User: The target is an SH3 domain-containing protein from Hyphomicrobiales.

Target sequence: MLYVFPPGTSATVIADYARPYPDPIRVRAGEAVVPDAERTRATDFLGWTWCTGPDGRCGWVPNAWMRADADGVMRMIRDFAALEHDVRRGDRAILHFSESGFVFASVRGEAAWIPDAVLELDGGRTGAGESSVRRGG

Starting nanobody, numbered sequentially: EVQLVESGGGLVQAGESLRLSCAASGSFFKIYYVGWYRQPPGKQREGVAAIAGFGNTNYAESVKGRFAISKANAKNTVYLQMNSLRPEDTAVYYCKVMSVTGDYWGQGTQVTVSS

A model of the two together, with the target as the first chain:
């Protein structure tokens, strides 16, 4: 389920991260994608499916952002671009929303995905709500 | 390094509940992604439920509405509440933690649901 951060929520990168896919899937709402069940089962990361888009680009697509149509064709229910950031410890990020262990965030004015594992919310006294970490259960 | 210990498994009748726990010990770290997986007899391991560091949860369709994943940060523990259990939920249940230093698996706890 999508979690939307309060506007202006900031975080600091606490570990280097290099994106694994330099030119991954990018699709618009309504476009068909082709799931790869074997590659999807090869990972233990719930909530994502490996897909090929209409232009041949591949990548991990959030399960919650796609749905099978009446003919069984998997289609996007919203626009999605899988590109991730390259970041280094100390980089600053403005967080927009999170999906299944990844955060869509702006770093240096560009928006892309970053694993939540490499982010630490800037302290609670900076004006980001009462708690910037939602309770997981 | 993180070491994970599952507990709370056992033998129950269909319709009953169990609560599994996954306790992290050793070197403490921020929990980023915790998943529960299960391996039914004679079948491949499959994902059951997961909770991400910012609270997103995901469930296998077969357990949605019956199982709930949660965490207690003060105890470094993640829970799987399993309600309305069915014989097909019979499996060894494992927890898995993802971190920047790698993935860690627990040893597993047996859940057996009799009809």

All structures and binding outcomes here are computed predictions, and none has been measured.

What happens with leucine in place of the binder's Tyr32?

Advisor: Tyr32, in CDR1, rests against the target's Ala117. Predicted binding is much weaker with leucine, and the starting design remains the reference. The variant has no reliable pose, but a flat ring may suit this spot better than a branched chain.

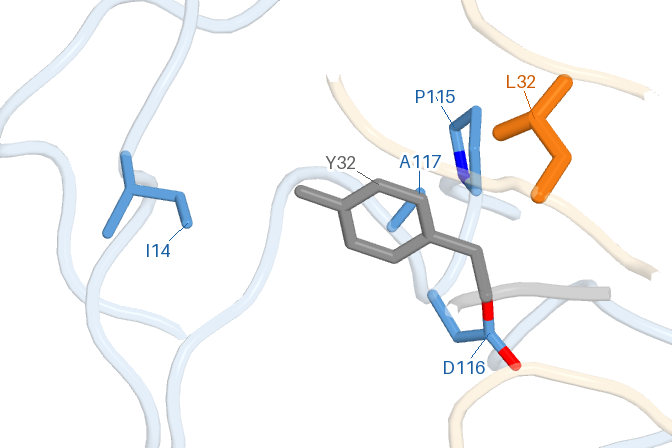
Leucine in place of Tyr32 near the target's Pro115 and Ala117, with the old side chain gray, the new one orange and target residues blue. Only one of the repeated predictions is pictured each time, with dashes for its possible hydrogen bonds; the text follows the consensus of the predictions, so the two can differ.

User: And methionine in place of Tyr33?

Advisor: This tyrosine lies against the target's Phe45 and hydrogen-bonds to the backbone of its Leu46. Predicted affinity falls sharply, so the reference stays. The complex is too uncertain to read, though methionine lacks both the ring and the hydroxyl that probably anchor this position.

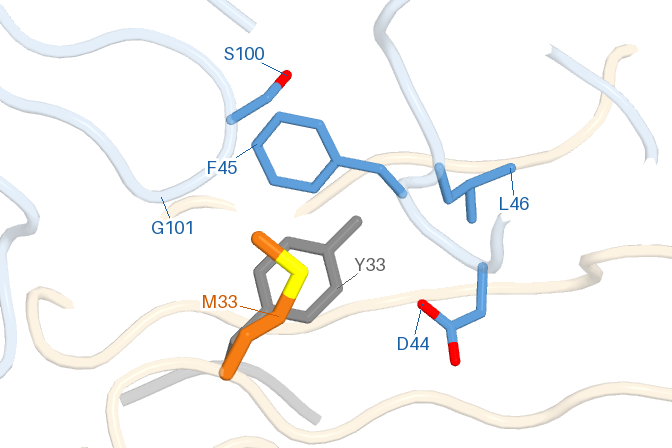
Methionine in place of Tyr33, with the target's Phe45 and Leu46.

User: What about histidine in place of Gly53, together with tyrosine in place of Met98?

Advisor: Gly53, in CDR2, makes a backbone hydrogen bond to the target's Asp116, while Met98, in CDR3, contacts the target's Asp44 and Phe45. The pair is computed to be favorable and becomes the reference. His53 keeps that bond and adds contact with Asp116 and Ala117, whereas Tyr98 only grazes the target's Thr43. The binder's Phe54 gains a backbone bond to Asp116 and contact with the target's Leu119, and its Lys96 stops leaning on Asp44. A snugger CDR2 may explain the gain, but neither replacement is tested alone.

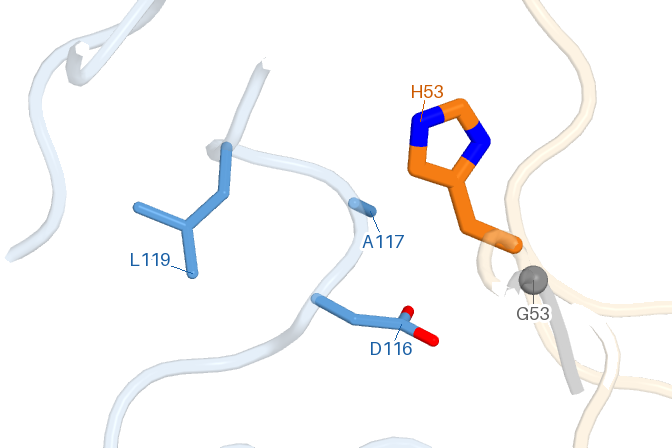
Histidine in place of Gly53, with the target's Asp116, Ala117 and Leu119.

User: How does tyrosine in place of Phe54 fare with leucine in place of Asn58?

Advisor: Phe54 sits among the target's Phe5, Val103, Asp116, Leu119 and Leu121. Asn58 touches the target's Leu46 and Gly47 and hydrogen-bonds to its Ser100. This variant ranks far lower than the reference, with no dependable pose. A hydroxyl in a largely oily pocket could be costly, as could losing the bond to Ser100.

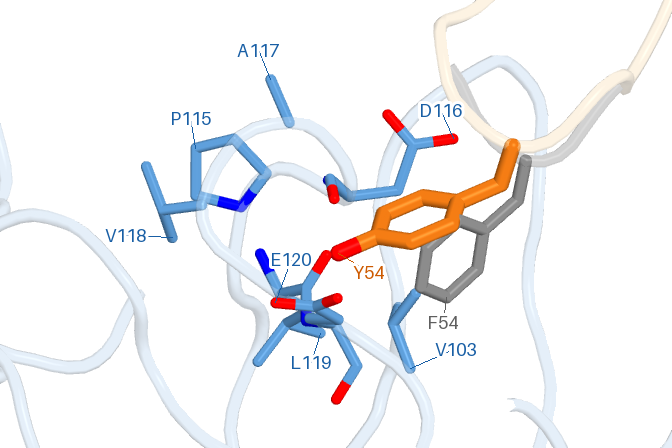
Tyrosine in place of Phe54, overlaid on the reference's pose, near the target's Val103, Asp116 and Leu119.

User: Suppose tyrosine in place of Phe54 comes with glutamate in place of Tyr98.

Advisor: Phe54 occupies that same pocket, and Tyr98 just brushes the target's Thr43. The combination is predicted to destabilize the complex greatly and is dropped. Its pose is unresolved. Tyr54 is again a suspect, but glutamate might also be repelled by the target's Asp44.

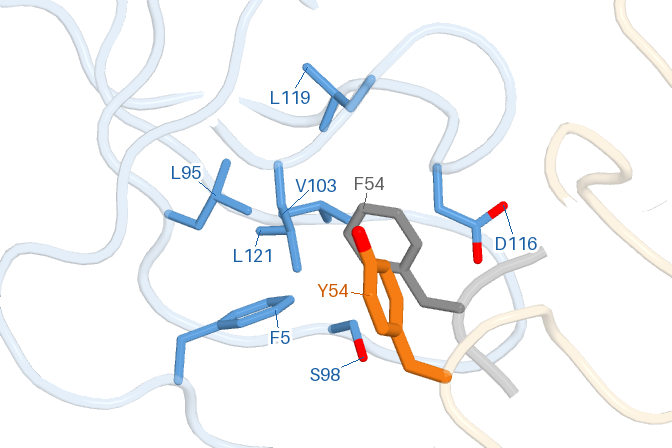
Tyrosine in place of Phe54, among the target's Phe5, Val103, Leu119 and Leu121.

User: What does aspartate in place of Asn58 do alone?

Advisor: Asn58 supplies the hydrogen bond to the target's Ser100, beside Leu46 and Gly47. Predicted affinity drops steeply, and asparagine stays. No trustworthy pose emerges. Since the two side chains are similar in shape, the likely trouble is negative charge near the target's Glu99.

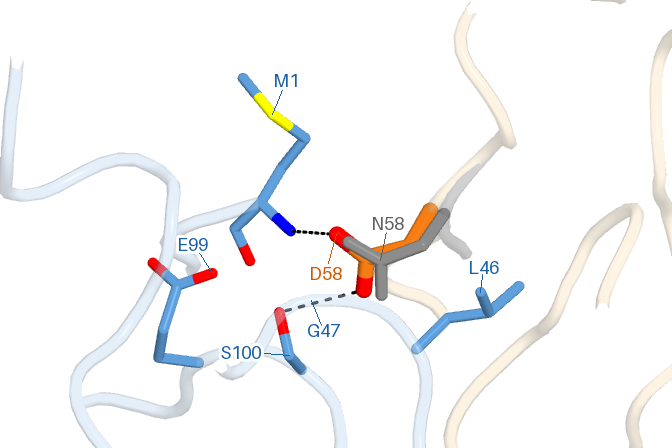
Aspartate in place of Asn58, with the target's Leu46, Glu99 and Ser100.

User: And aspartate in place of Asn56, plus tryptophan in place of Tyr98?

Advisor: Asn56 hydrogen-bonds to the target's Ser98 and the backbone of its Ser100 and Gly101, while Tyr98 hardly reaches Thr43. The variant ranks lower than the reference, and its placement is uncertain. Aspartate cannot donate hydrogen bonds as an amide does, which may matter, but tryptophan's bulk could contribute too.

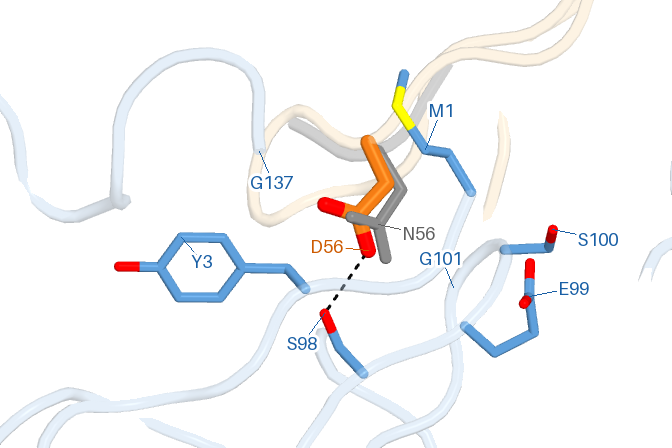
Aspartate in place of Asn56, near the target's Ser98, Glu99, Ser100 and Gly101.

User: What about leucine in place of Phe54 with proline in place of Asn56?

Advisor: Phe54 fills the oily pocket, and Asn56 ties CDR2 to the target's Ser98, Ser100 and Gly101. Predicted binding is weaker, leaving the reference unchanged. The pose shifts, and the binder's Tyr33 picks up Gly101. Leu54 keeps the target's Asp116 and Leu119 but loses Phe5, Val103 and Leu121. Pro56 gives up the hydrogen bonds and touches the target's Tyr3. Either loss could account for the decline.

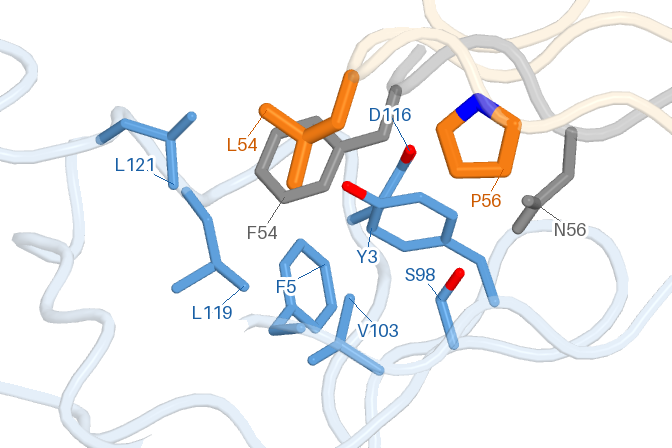
Leucine in place of Phe54 and proline in place of Asn56, with the target's Tyr3, Phe5, Asp116 and Leu119.

User: How about phenylalanine in place of Ala50 and glycine in place of Lys96?

Advisor: Ala50 meets the target's Leu46, and Lys96 now only skims its Thr43. The pair is computed to be strongly unfavorable and is set aside. Without a credible pose the cause is open: a ring may crowd Leu46, or glycine may loosen the base of CDR3.

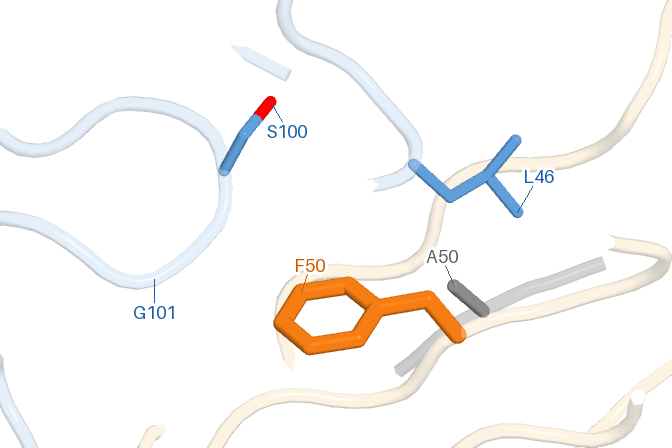
Phenylalanine in place of Ala50, beside the target's Leu46, Ser100 and Gly101.

User: What comes of serine in place of Thr57?

Advisor: Thr57, in CDR2, has only a faint contact with the target's Met1. Predicted affinity falls, so threonine is kept. The pose is uncertain, and so marginal a contact does not explain the result.

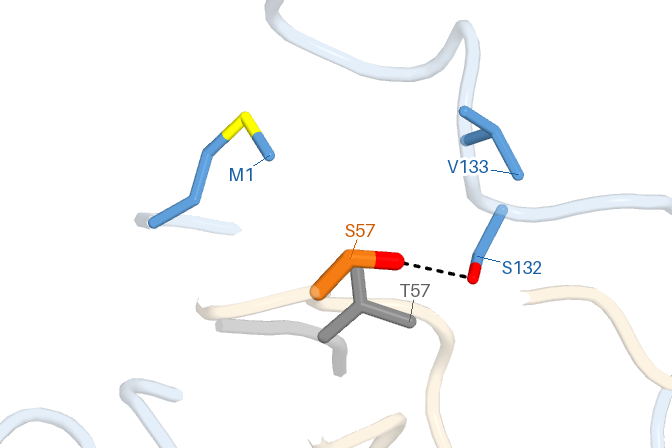
Serine in place of Thr57, near the target's Met1.

User: And arginine in place of Asn58, with tryptophan in place of Tyr98?

Advisor: Asn58 bonds to the target's Ser100, and Tyr98 sits at the fringe of its Thr43. This variant ranks far below the reference and finds no convincing pose. Both new side chains are larger, so crowding is plausible, though their effects cannot be separated.

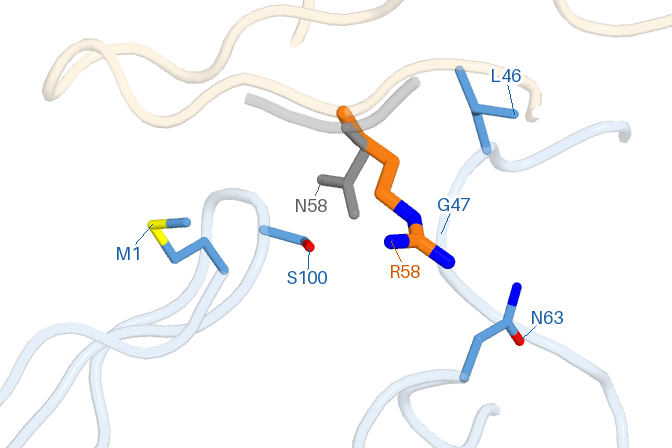
Arginine in place of Asn58, with the target's Leu46, Gly47 and Ser100.

User: What happens with histidine in place of Tyr32 and serine in place of Ala52?

Advisor: Tyr32 leans on the target's Ala117, while Ala52, in CDR2, scarcely meets its Gly101 and Asp116. Together the replacements are predicted to stabilize the complex, and this variant becomes the reference. In a shifted pose, His32 retains Ala117, reaches the target's Phe102 and hydrogen-bonds to the Gly101 backbone. Ser52 hydrogen-bonds to Asp116. Each seems to supply a polar partner the target can use, though their separate shares are unknown.

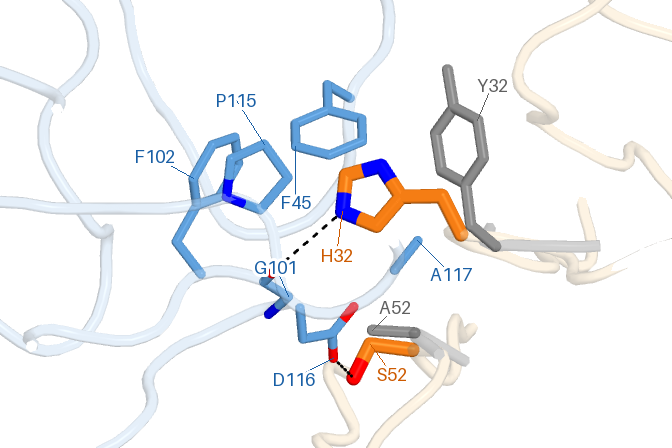
Histidine in place of Tyr32 and serine in place of Ala52, with the target's Gly101, Phe102, Asp116 and Ala117.

User: What about leucine in place of Val100?

Advisor: In the current reference, this CDR3 valine has no lasting contact with the target. Predicted binding is much stronger with leucine, which is carried into a new reference. Leu100 settles against the target's Ala117 and Val118, and the binder's Tyr33 gains contact with Gly101. The longer side chain probably buries a nonpolar patch that valine cannot quite reach.

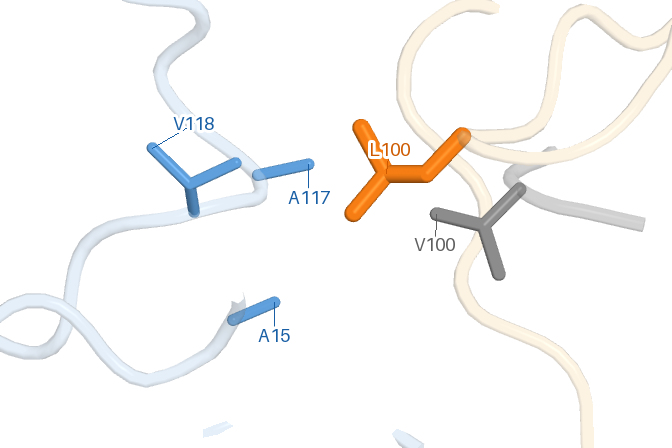
Leucine in place of Val100, with the target's Ala15, Ala117 and Val118.

User: How does aspartate in place of Asn58 fare in this reference?

Advisor: Here Asn58 touches the target's Leu46 and bonds to its Ser100. The replacement is computed to be unfavorable and is not kept. Asp58 preserves both interactions and also lies against Gly47 and Ser100, but it brings its charge close to the target's Glu99. That supports repulsion as the explanation, here and earlier.

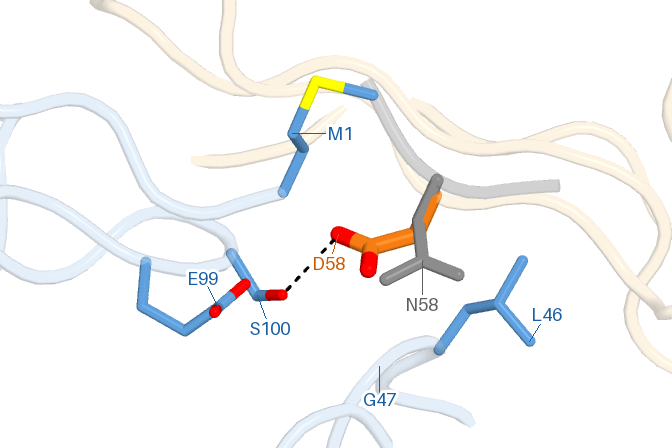
Aspartate in place of Asn58, beside the target's Leu46, Gly47, Glu99 and Ser100.

User: And methionine in place of Tyr33 on this background?

Advisor: Tyr33 now contacts the target's Phe45, Ser100 and Gly101 and bonds to the Leu46 backbone. The variant ranks lower, so tyrosine stays. Met33 holds on to Phe45 alone, suggesting that nonpolar contact cannot make up for the tyrosine's breadth and hydrogen bond.

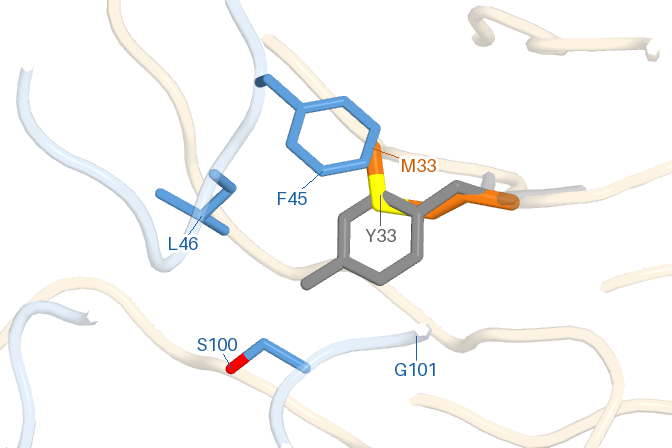
Methionine in place of Tyr33, with the target's Phe45, Leu46, Ser100 and Gly101.

User: What does isoleucine in place of Lys30 do?

Advisor: Lys30, in CDR1, rests on the target's Ala117. Predicted affinity is essentially unchanged, and the reference keeps lysine. Ile30 makes the same contact, so the positive charge seems to matter little here.

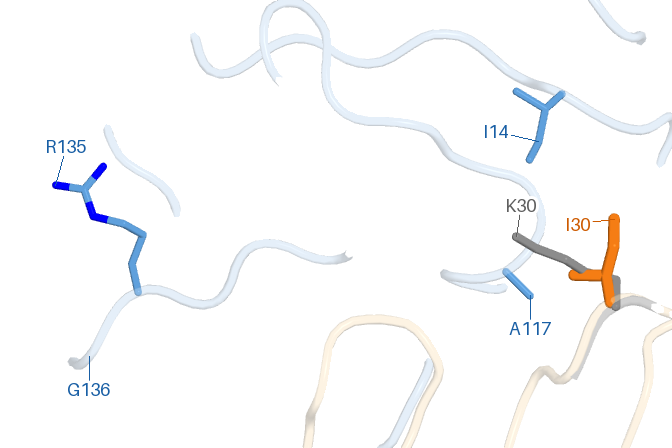
Isoleucine in place of Lys30, near the target's Ile14 and Ala117.

User: What about phenylalanine in place of Tyr33 with aspartate in place of Asn58?

Advisor: Tyr33 bonds to the target's Leu46 backbone amid Phe45, Ser100 and Gly101, and Asn58 bonds to Ser100. Predicted binding is far weaker, with no reliable pose, and the reference stands. Aspartate alone costs less on this background, so removing the tyrosine's hydroxyl probably adds to the damage.

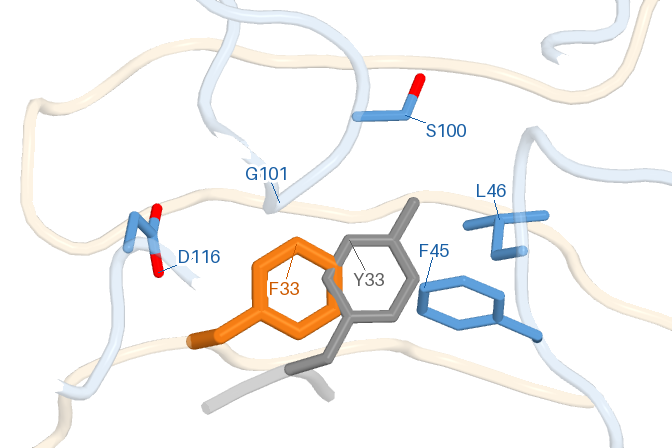
Phenylalanine in place of Tyr33, with the target's Phe45, Leu46 and Gly101.

User: Which design ranks highest overall, and what does this target want from a binder?

Advisor: The best carries His32, Ser52, His53, Tyr98 and Leu100. It ranks far above the start, and its interface is predicted with confidence.

Final sequence: EVQLVESGGGLVQAGESLRLSCAASGSFFKIHYVGWYRQPPGKQREGVAAISHFGNTNYAESVKGRFAISKANAKNTVYLQMNSLRPEDTAVYYCKVYSLTGDYWGQGTQVTVSS

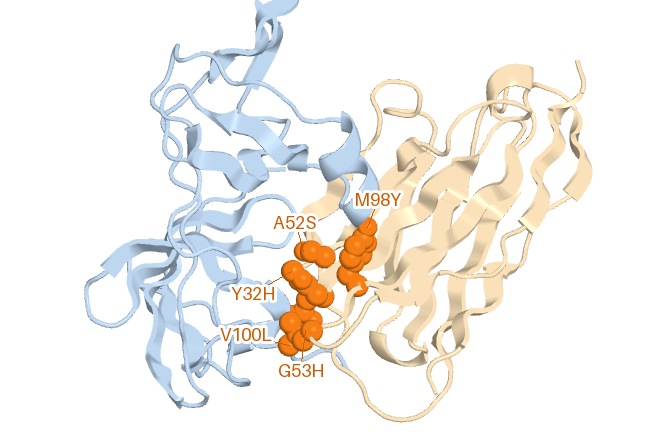
The whole final complex, with the target pale blue, the binder pale orange and side chains that differ from the start as orange spheres.

The predictions favor nonpolar side chains at two sites: Phe54 in the pocket lined by the target's Phe5, Val103, Leu119 and Leu121, and Leu100 against its Ala117 and Val118. Leu100 is the one gain traced to a single replacement.

Between these sites, they favor side chains that combine close fit with hydrogen bonding. The binder's Tyr33 and His32 bond to the target's backbone at Leu46 and Gly101, Ser52 and His53 engage its Asp116, and the neutral amides Asn56 and Asn58 hold the stretch from its Ser98 to Gly101. The target's Asp44 takes a salt bridge from framework Arg45 and backbone hydrogen bonds from Tyr37 and Tyr98.

Binder position 30 tolerates lysine or isoleucine. The predictions argue against negative charge near the target's Glu99, leucine at binder position 32, losing Tyr33's hydroxyl and trimming Thr57. Changing Phe54 or Asn56, or adding bulk at 50, 58 or 98, also looks unfavorable, though that evidence comes only from paired replacements.